The target is a cytoplasmic protein from Salmonella enterica.

Target sequence: MRDIVTFSADNAGPEPDGIKIRPCKYAVAQTGYLVSAAEFEFVPLWRFYCLHCDRPVKLVMAQGQEPAHFMHVDNDLSDIAGTCPFVLKA

Starting nanobody, numbered sequentially along the chain: QVQLVESGGGLVQAGGSLRLSCAASGRTSSILISGWFRQAPGKEREFVAVVSWDGDITDYAHSVKGRFTISRDNAKNTVYLQMNSLKPEDTAVYYCAVNSRIGPYGWKKYWGQGTQVTVSS

All structures and effects on binding described here come from computation, not from measurement.

## Mutant 1

Q: The binder's L32 (CDR1) rests on target G32 and Y33, its V50 (CDR2) lies against target L34 and L51, and its K109 (CDR3) forms a salt bridge with target D54. What do L32W, V50S and K109H do together?

A: The mutant is predicted to bind worse, so the starting design remains the parent sequence. No reliable binding pose emerges. Losing a hydrophobic contact and a charge pair could contribute, but the mutations cannot be judged separately.

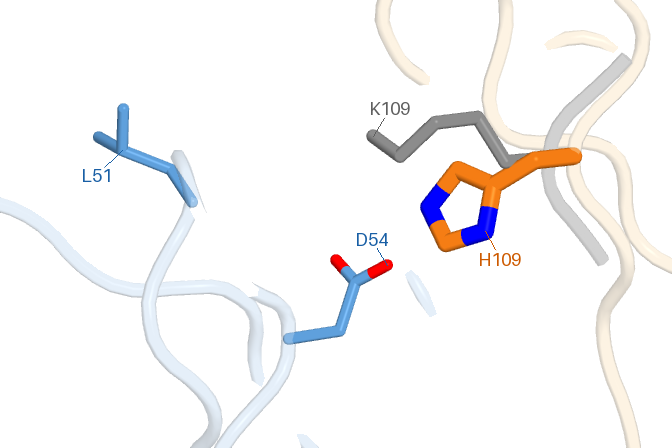
K109H overlaid on the parent's pose near target L51 and D54, with the old side chain gray, the new one orange and target residues blue. Dashes in these pictures mark polar contacts in a single prediction; the discussion ignores those that don't recur across predictions.

## Mutant 2

Q: R101 in CDR3 only grazes target Y33. How does R101M fare?

A: Predicted binding is about the same, and the mutation is not kept. Methionine just brushes target T31, suggesting that neither side chain contributes much in this setting.

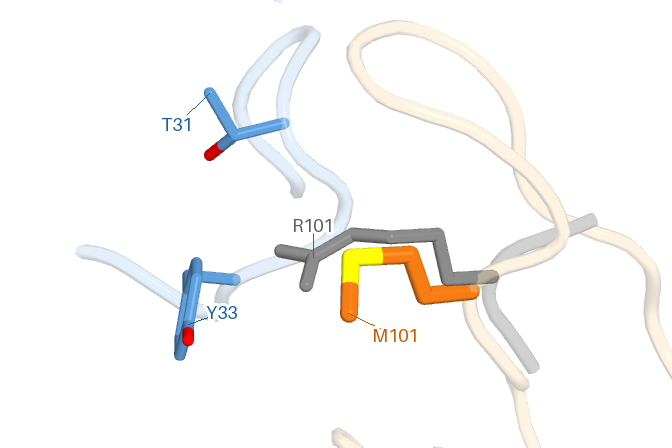
R101M beside target T31 and Y33.

## Mutant 3

Q: Binder L32 contacts target G32 and Y33, its neighbor I33 sits on target V28 and L34, and S52 in CDR2 also meets target L34. What follows from L32Y, I33P and S52I?

A: The combination is expected to hurt and is dropped. The binder cannot be placed with confidence. Proline may distort CDR1, although either larger side chain could also interfere.

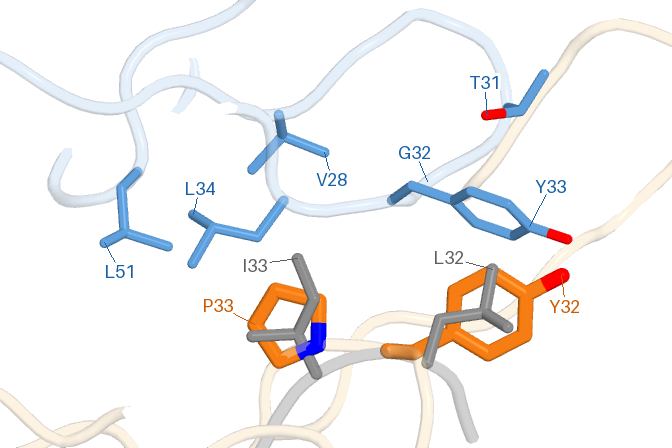
I33P and L32Y among target V28, G32, Y33 and L34.

## Mutant 4

Q: In CDR2, T58 lightly touches target Y26, while D59 lies against that ring. What is the effect of T58V with D59G?

A: This is expected to be a much stronger binder, and it becomes the parent sequence. Both new residues only skim target Y26, but the framework contacts shift. Binder F37 gains target P85, binder R45 hydrogen-bonds to target H52, binder E44 trades target T83 for L88, and binder F47 loses target H52. Removing a carboxylate beside an aromatic ring may let the nanobody settle more comfortably, though neither mutation is tested alone.

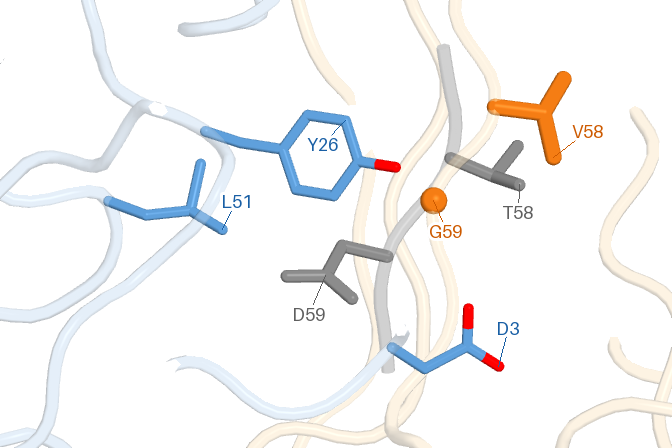
D59G and T58V with target D3, Y26 and L51.

## Mutant 5

Q: Binder L32 still lies on target G32 and Y33, and Y105 in CDR3 makes marginal contact with target Q30. How do L32H and Y105T compare with the parent sequence?

A: They are strongly disfavored by the calculation and are discarded. With no dependable pose, there are no contacts to explain the loss.

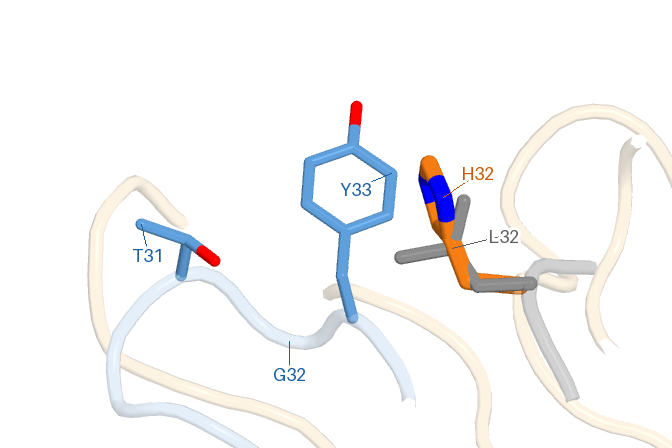
L32H next to target T31, G32 and Y33.

## Mutant 6

Q: Binder G59 grazes target Y26. In CDR3, N99 grazes target V28, and W107 covers target V28, G32 and Y49. What happens with G59D, N99R and W107L?

A: The result is a far poorer predicted binder, and the parent sequence stands. Its position on the target is uncertain. Leucine probably cannot replace tryptophan's broad ring, and restoring aspartate may undo some of the earlier gain.

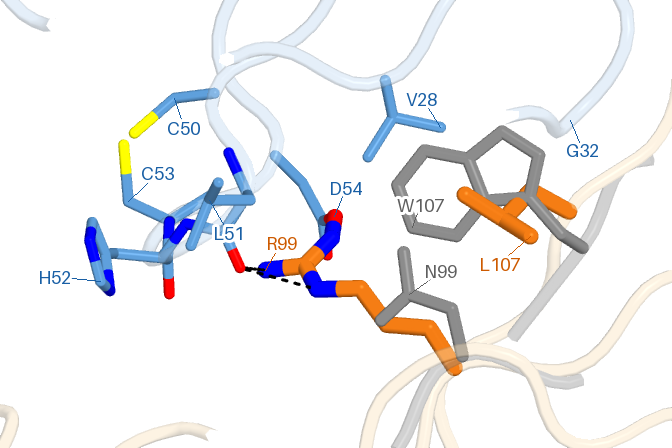
W107L and N99R near target V28, G32, L51, H52 and D54.

## Mutant 7

Q: Binder S52 rests against target L34, while binder N99 and Y105 just reach target V28 and Q30, respectively. What comes of S52D, N99Y and Y105K?

A: The mutant is expected to be a weaker binder and is set aside. It adopts a different pose, in which binder D52 forms a salt bridge with target K25. Binder Y99 contacts target L51 and H52, hydrogen-bonding to the latter, and binder K105 lies on target Y33 while its backbone hydrogen-bonds to that of target L34. These contacts look attractive, yet apparently do not compensate for leaving the earlier arrangement.

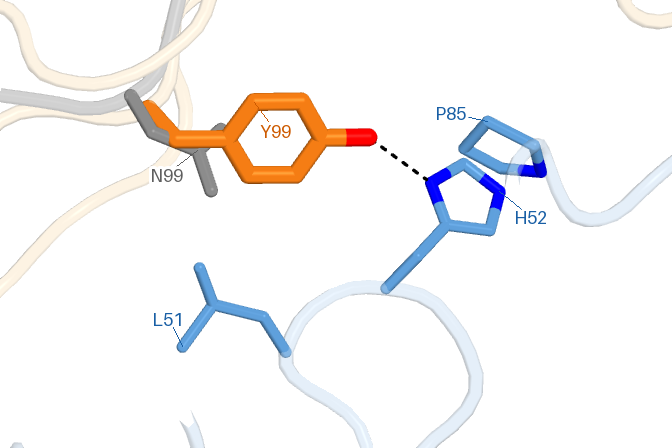
N99Y near target L51, H52 and P85, with the parent binder overlaid on the new pose.

## Mutant 8

Q: V51 in CDR2 has only glancing contact with target L34, as binder N99 does with target V28. What do V51M and N99W do?

A: They are expected to hurt greatly, and neither is kept. No trustworthy pose is found. One possibility is that these positions, despite their light contacts, lack room for larger side chains.

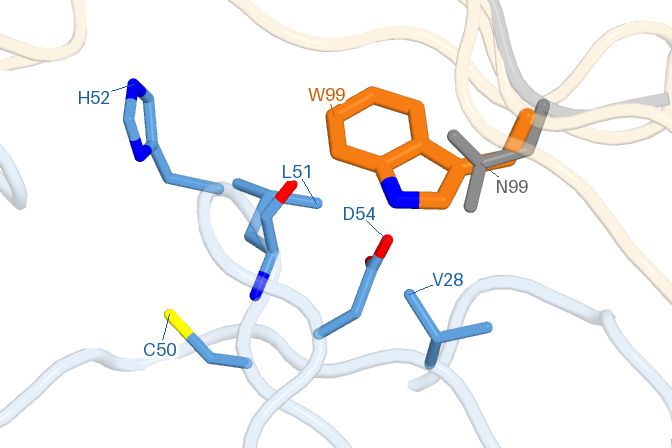
N99W overlaid on the parent's pose near target V28, L51, H52 and D54.

## Mutant 9

Q: Binder V58 and G59 skim target Y26, and binder W107 sits against target V28, G32 and Y49. How does the set V58T, G59D and W107L fare?

A: It is predicted to bind far worse, leaving the parent sequence in place. This mutant amounts to the starting design plus W107L. The starting design has a defined pose and this one does not, which suggests that the tryptophan helps anchor the binder.

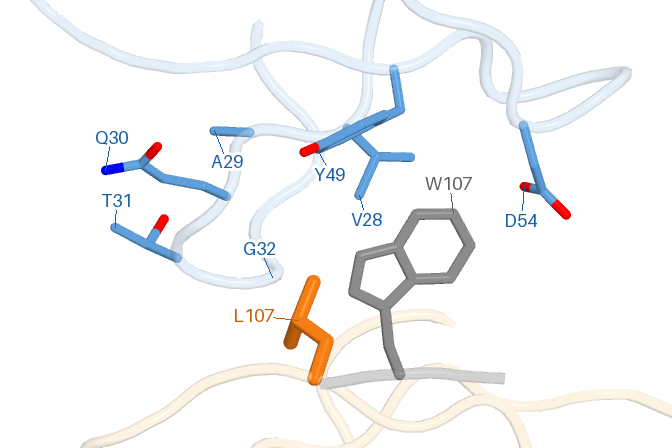
W107L among target V28, Q30, G32, Y49 and D54.

## Mutant 10

Q: Binder L32 contacts target G32 and Y33. Binder R101 now lies against target Y33 and hydrogen-bonds to it and to the backbone of target T31. What is the effect of L32I with R101G?

A: The calculation heavily disfavors the pair, so it is dropped. The pose is unresolved. Glycine cannot make arginine's side-chain hydrogen bonds and may loosen CDR3, though isoleucine's different branching could matter too.

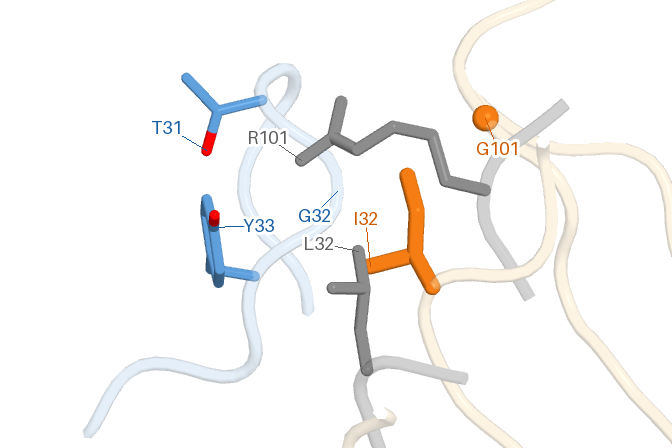
L32I and R101G beside target T31, G32 and Y33.

## Mutant 11

Q: I33 in CDR1 rests on target V28 and L34. What does I33F do?

A: It gives a better predicted binder, which becomes the parent sequence. Phenylalanine keeps those contacts and also reaches target L51, so its ring probably covers this hydrophobic patch more fully. The gain comes even though binder S52 loses target L34 and binder R101 loses its packing and hydrogen bond with target Y33.

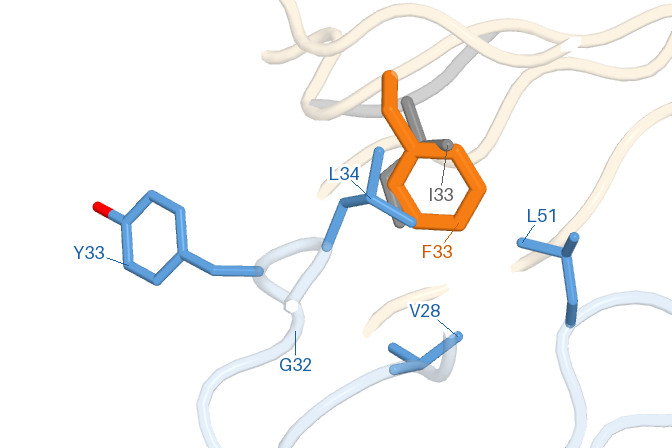
I33F with target V28, L34 and L51.

## Mutant 12

Q: Binder G59 scarcely meets target Y26. Binder K109 hydrogen-bonds to the backbone of target L51, lies along target H52 and forms a salt bridge with target D54. What follows from G59Y and K109H?

A: A much weaker binder is expected, and the parent sequence is retained. The mutant has no convincing placement. Histidine, shorter and mostly neutral, is unlikely to reproduce lysine's interactions, and tyrosine may crowd the space glycine leaves.

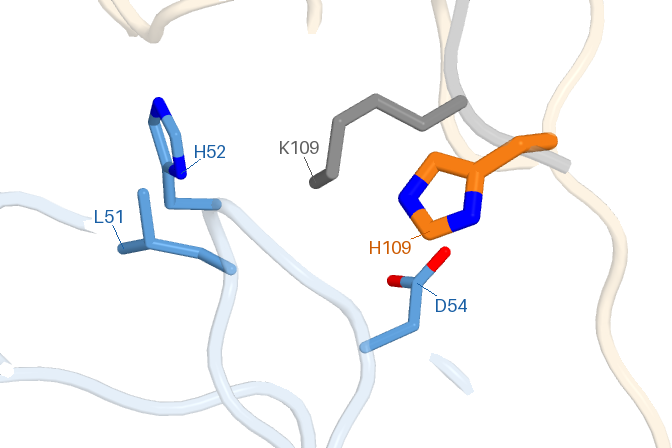
K109H next to target L51, H52 and D54.

## Mutant 13

Q: The binder's own D54, in CDR2, has no consistent contact with the target. How does D54N fare?

A: Predicted binding is essentially unchanged, and so the parent sequence stays. Asparagine finds no lasting partner either, which may explain the neutral result, although binder W107 picks up a contact with target D54.

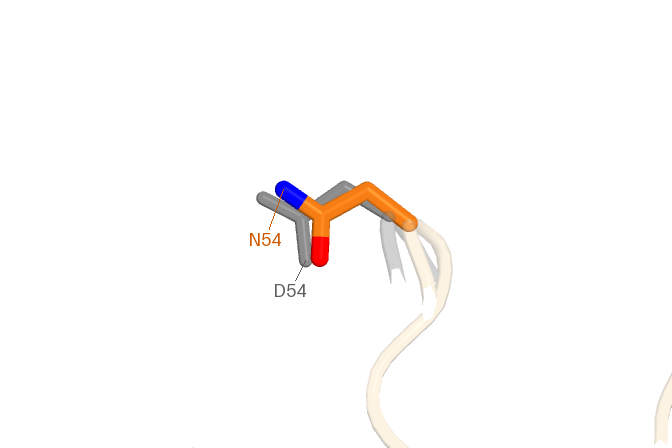
D54N on the binder, with no target residue near enough to draw.

## Mutant 14

Q: Binder F33 spans target V28, L34 and L51, and binder R101 hydrogen-bonds to the backbone of target T31. What happens with F33T and R101L?

A: The mutant is predicted to bind much worse and is not adopted. Its pose cannot be established. Small, polar threonine probably suits the hydrophobic patch poorly, and leucine's side chain offers no hydrogen bond.

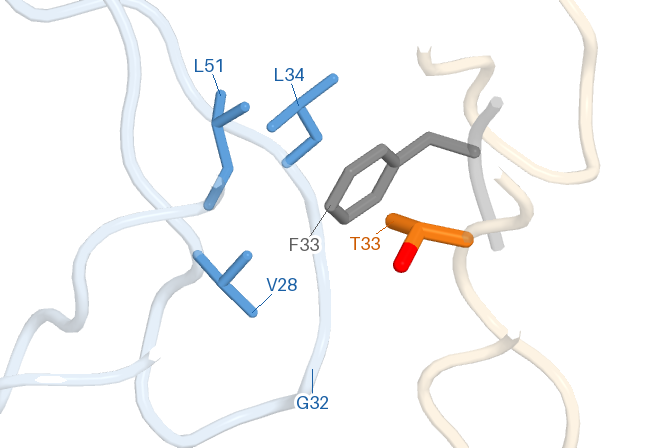
F33T near target V28, L34 and L51.

## Mutant 15

Q: Binder F33 lies over target V28, L34 and L51. What is the effect of F33L alone?

A: It is expected to hurt badly, so phenylalanine stays. No reliable pose remains, suggesting that hydrophobicity alone is not enough. Because the equally sized isoleucine supports a pose in earlier designs, shape probably matters as well as size.

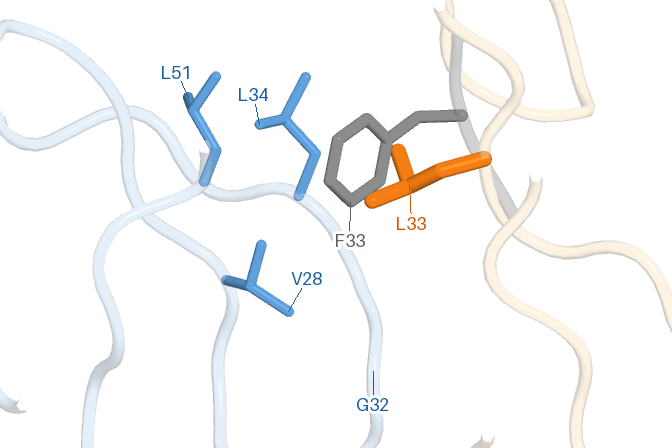
F33L beside target V28, L34 and L51.

## Mutant 16

Q: Binder L32 sits on target G32 and Y33, while D54 and G55 in CDR2 have no stable target contacts. What do L32S, D54N and G55R do together?

A: They are favored by the calculation, and all three enter the parent sequence. Binder S32 hydrogen-bonds to the backbone of target G32 and, like binder N54, contacts target Y33. Binder R55 hydrogen-bonds to the backbone of target L34 and forms a salt bridge with target E39. Elsewhere, binder S52 regains target L34, binder N99 hydrogen-bonds to the backbone of target G32, and binder R101 settles against that glycine.

Serine may allow a closer approach to the target strand, while arginine's length brings a positive charge to an acidic residue. Since D54N alone is neutral, the gain probably involves L32S, G55R or both.

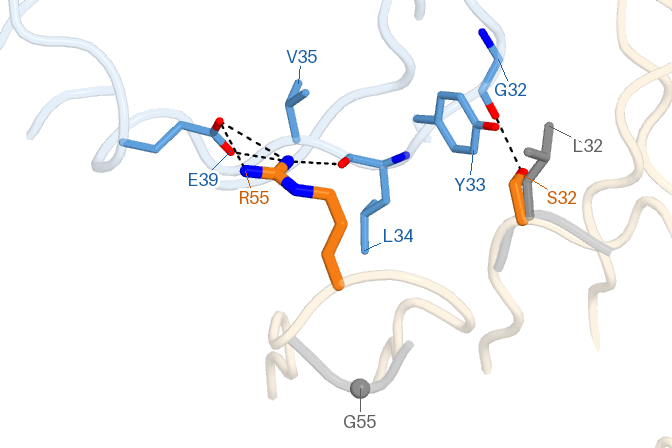
L32S and G55R with target G32, Y33, L34 and E39.

## Mutant 17

Q: Binder S32 hydrogen-bonds to the backbone of target G32 and touches target Y33. Binder S52 and Y105 rest on target L34 and Q30, respectively. What comes of S32N, S52R and Y105L?

A: This is a much poorer predicted binder, and it is discarded. The calculation settles on no clear pose. Replacing both serines with larger residues may crowd the target strand, but no single mutation can be blamed.

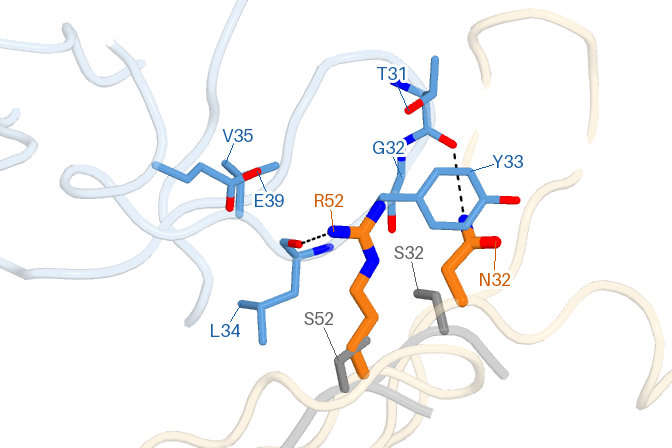
S32N and S52R near target G32, Y33, L34 and E39.

## Mutant 18

Q: Binder F33 still contacts target V28, L34 and L51. How does F33V fare?

A: It is predicted to bind far worse and is not kept. Valine touches target Y33 and L34 but loses target V28 and L51. Binder R55 and N99 also lose their hydrogen bonds to the target backbone, and binder I57 loses target V35. The phenyl ring thus seems both to fill the patch and to position neighboring contacts.

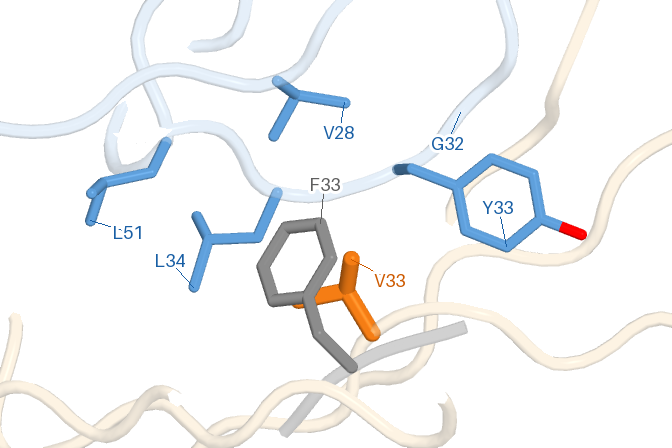
F33V among target V28, Y33, L34 and L51.

## What the target wants

The best design is mutant 16, which carries L32S, I33F, D54N, G55R, T58V and D59G. It is predicted to bind far better than the starting nanobody, with a confidently modelled interface.

Final sequence: QVQLVESGGGLVQAGGSLRLSCAASGRTSSISFSGWFRQAPGKEREFVAVVSWNRDIVGYAHSVKGRFTISRDNAKNTVYLQMNSLKPEDTAVYYCAVNSRIGPYGWKKYWGQGTQVTVSS

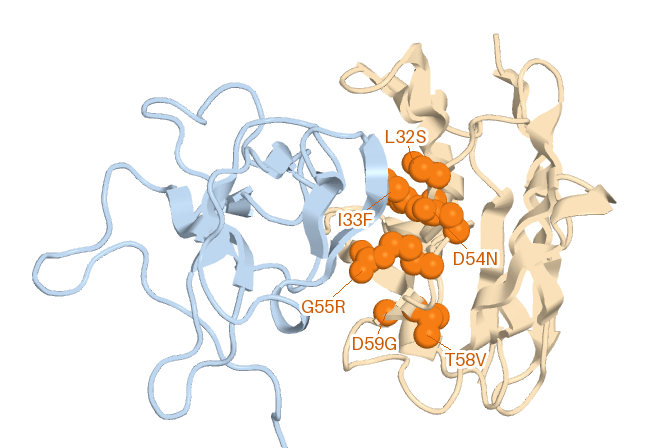
The whole final complex, with the target pale blue, the binder pale orange and side chains that differ from the start as orange spheres.

The predictions favor aromatic side chains at the heart of the interface. The clearest case is binder F33 over target V28, L34 and L51, followed by binder W107 against target V28, G32 and Y49. Binder V50 and I57 extend the hydrophobic contact across target Y26 and L34, while framework F37, R45, F47 and W111 gather around target L51 and H52.

Around this core, the favored design has positive side chains facing acidic ones: binder R55 with target E39, and binder K109 with target D54. Binder S32, N99 and R101 supply hydrogen bonds to the target backbone at T31 and G32, and valine with glycine is preferred at binder positions 58 and 59. These preferences are less certain because they rest mostly on combined mutations.

The predictions argue against replacing binder F33 with smaller side chains, even hydrophobic ones, and against leucine at binder position 107. More tentatively, they disfavor aromatic residues at binder position 32, bulky ones at 52, 59 and 99, and histidine in place of K109.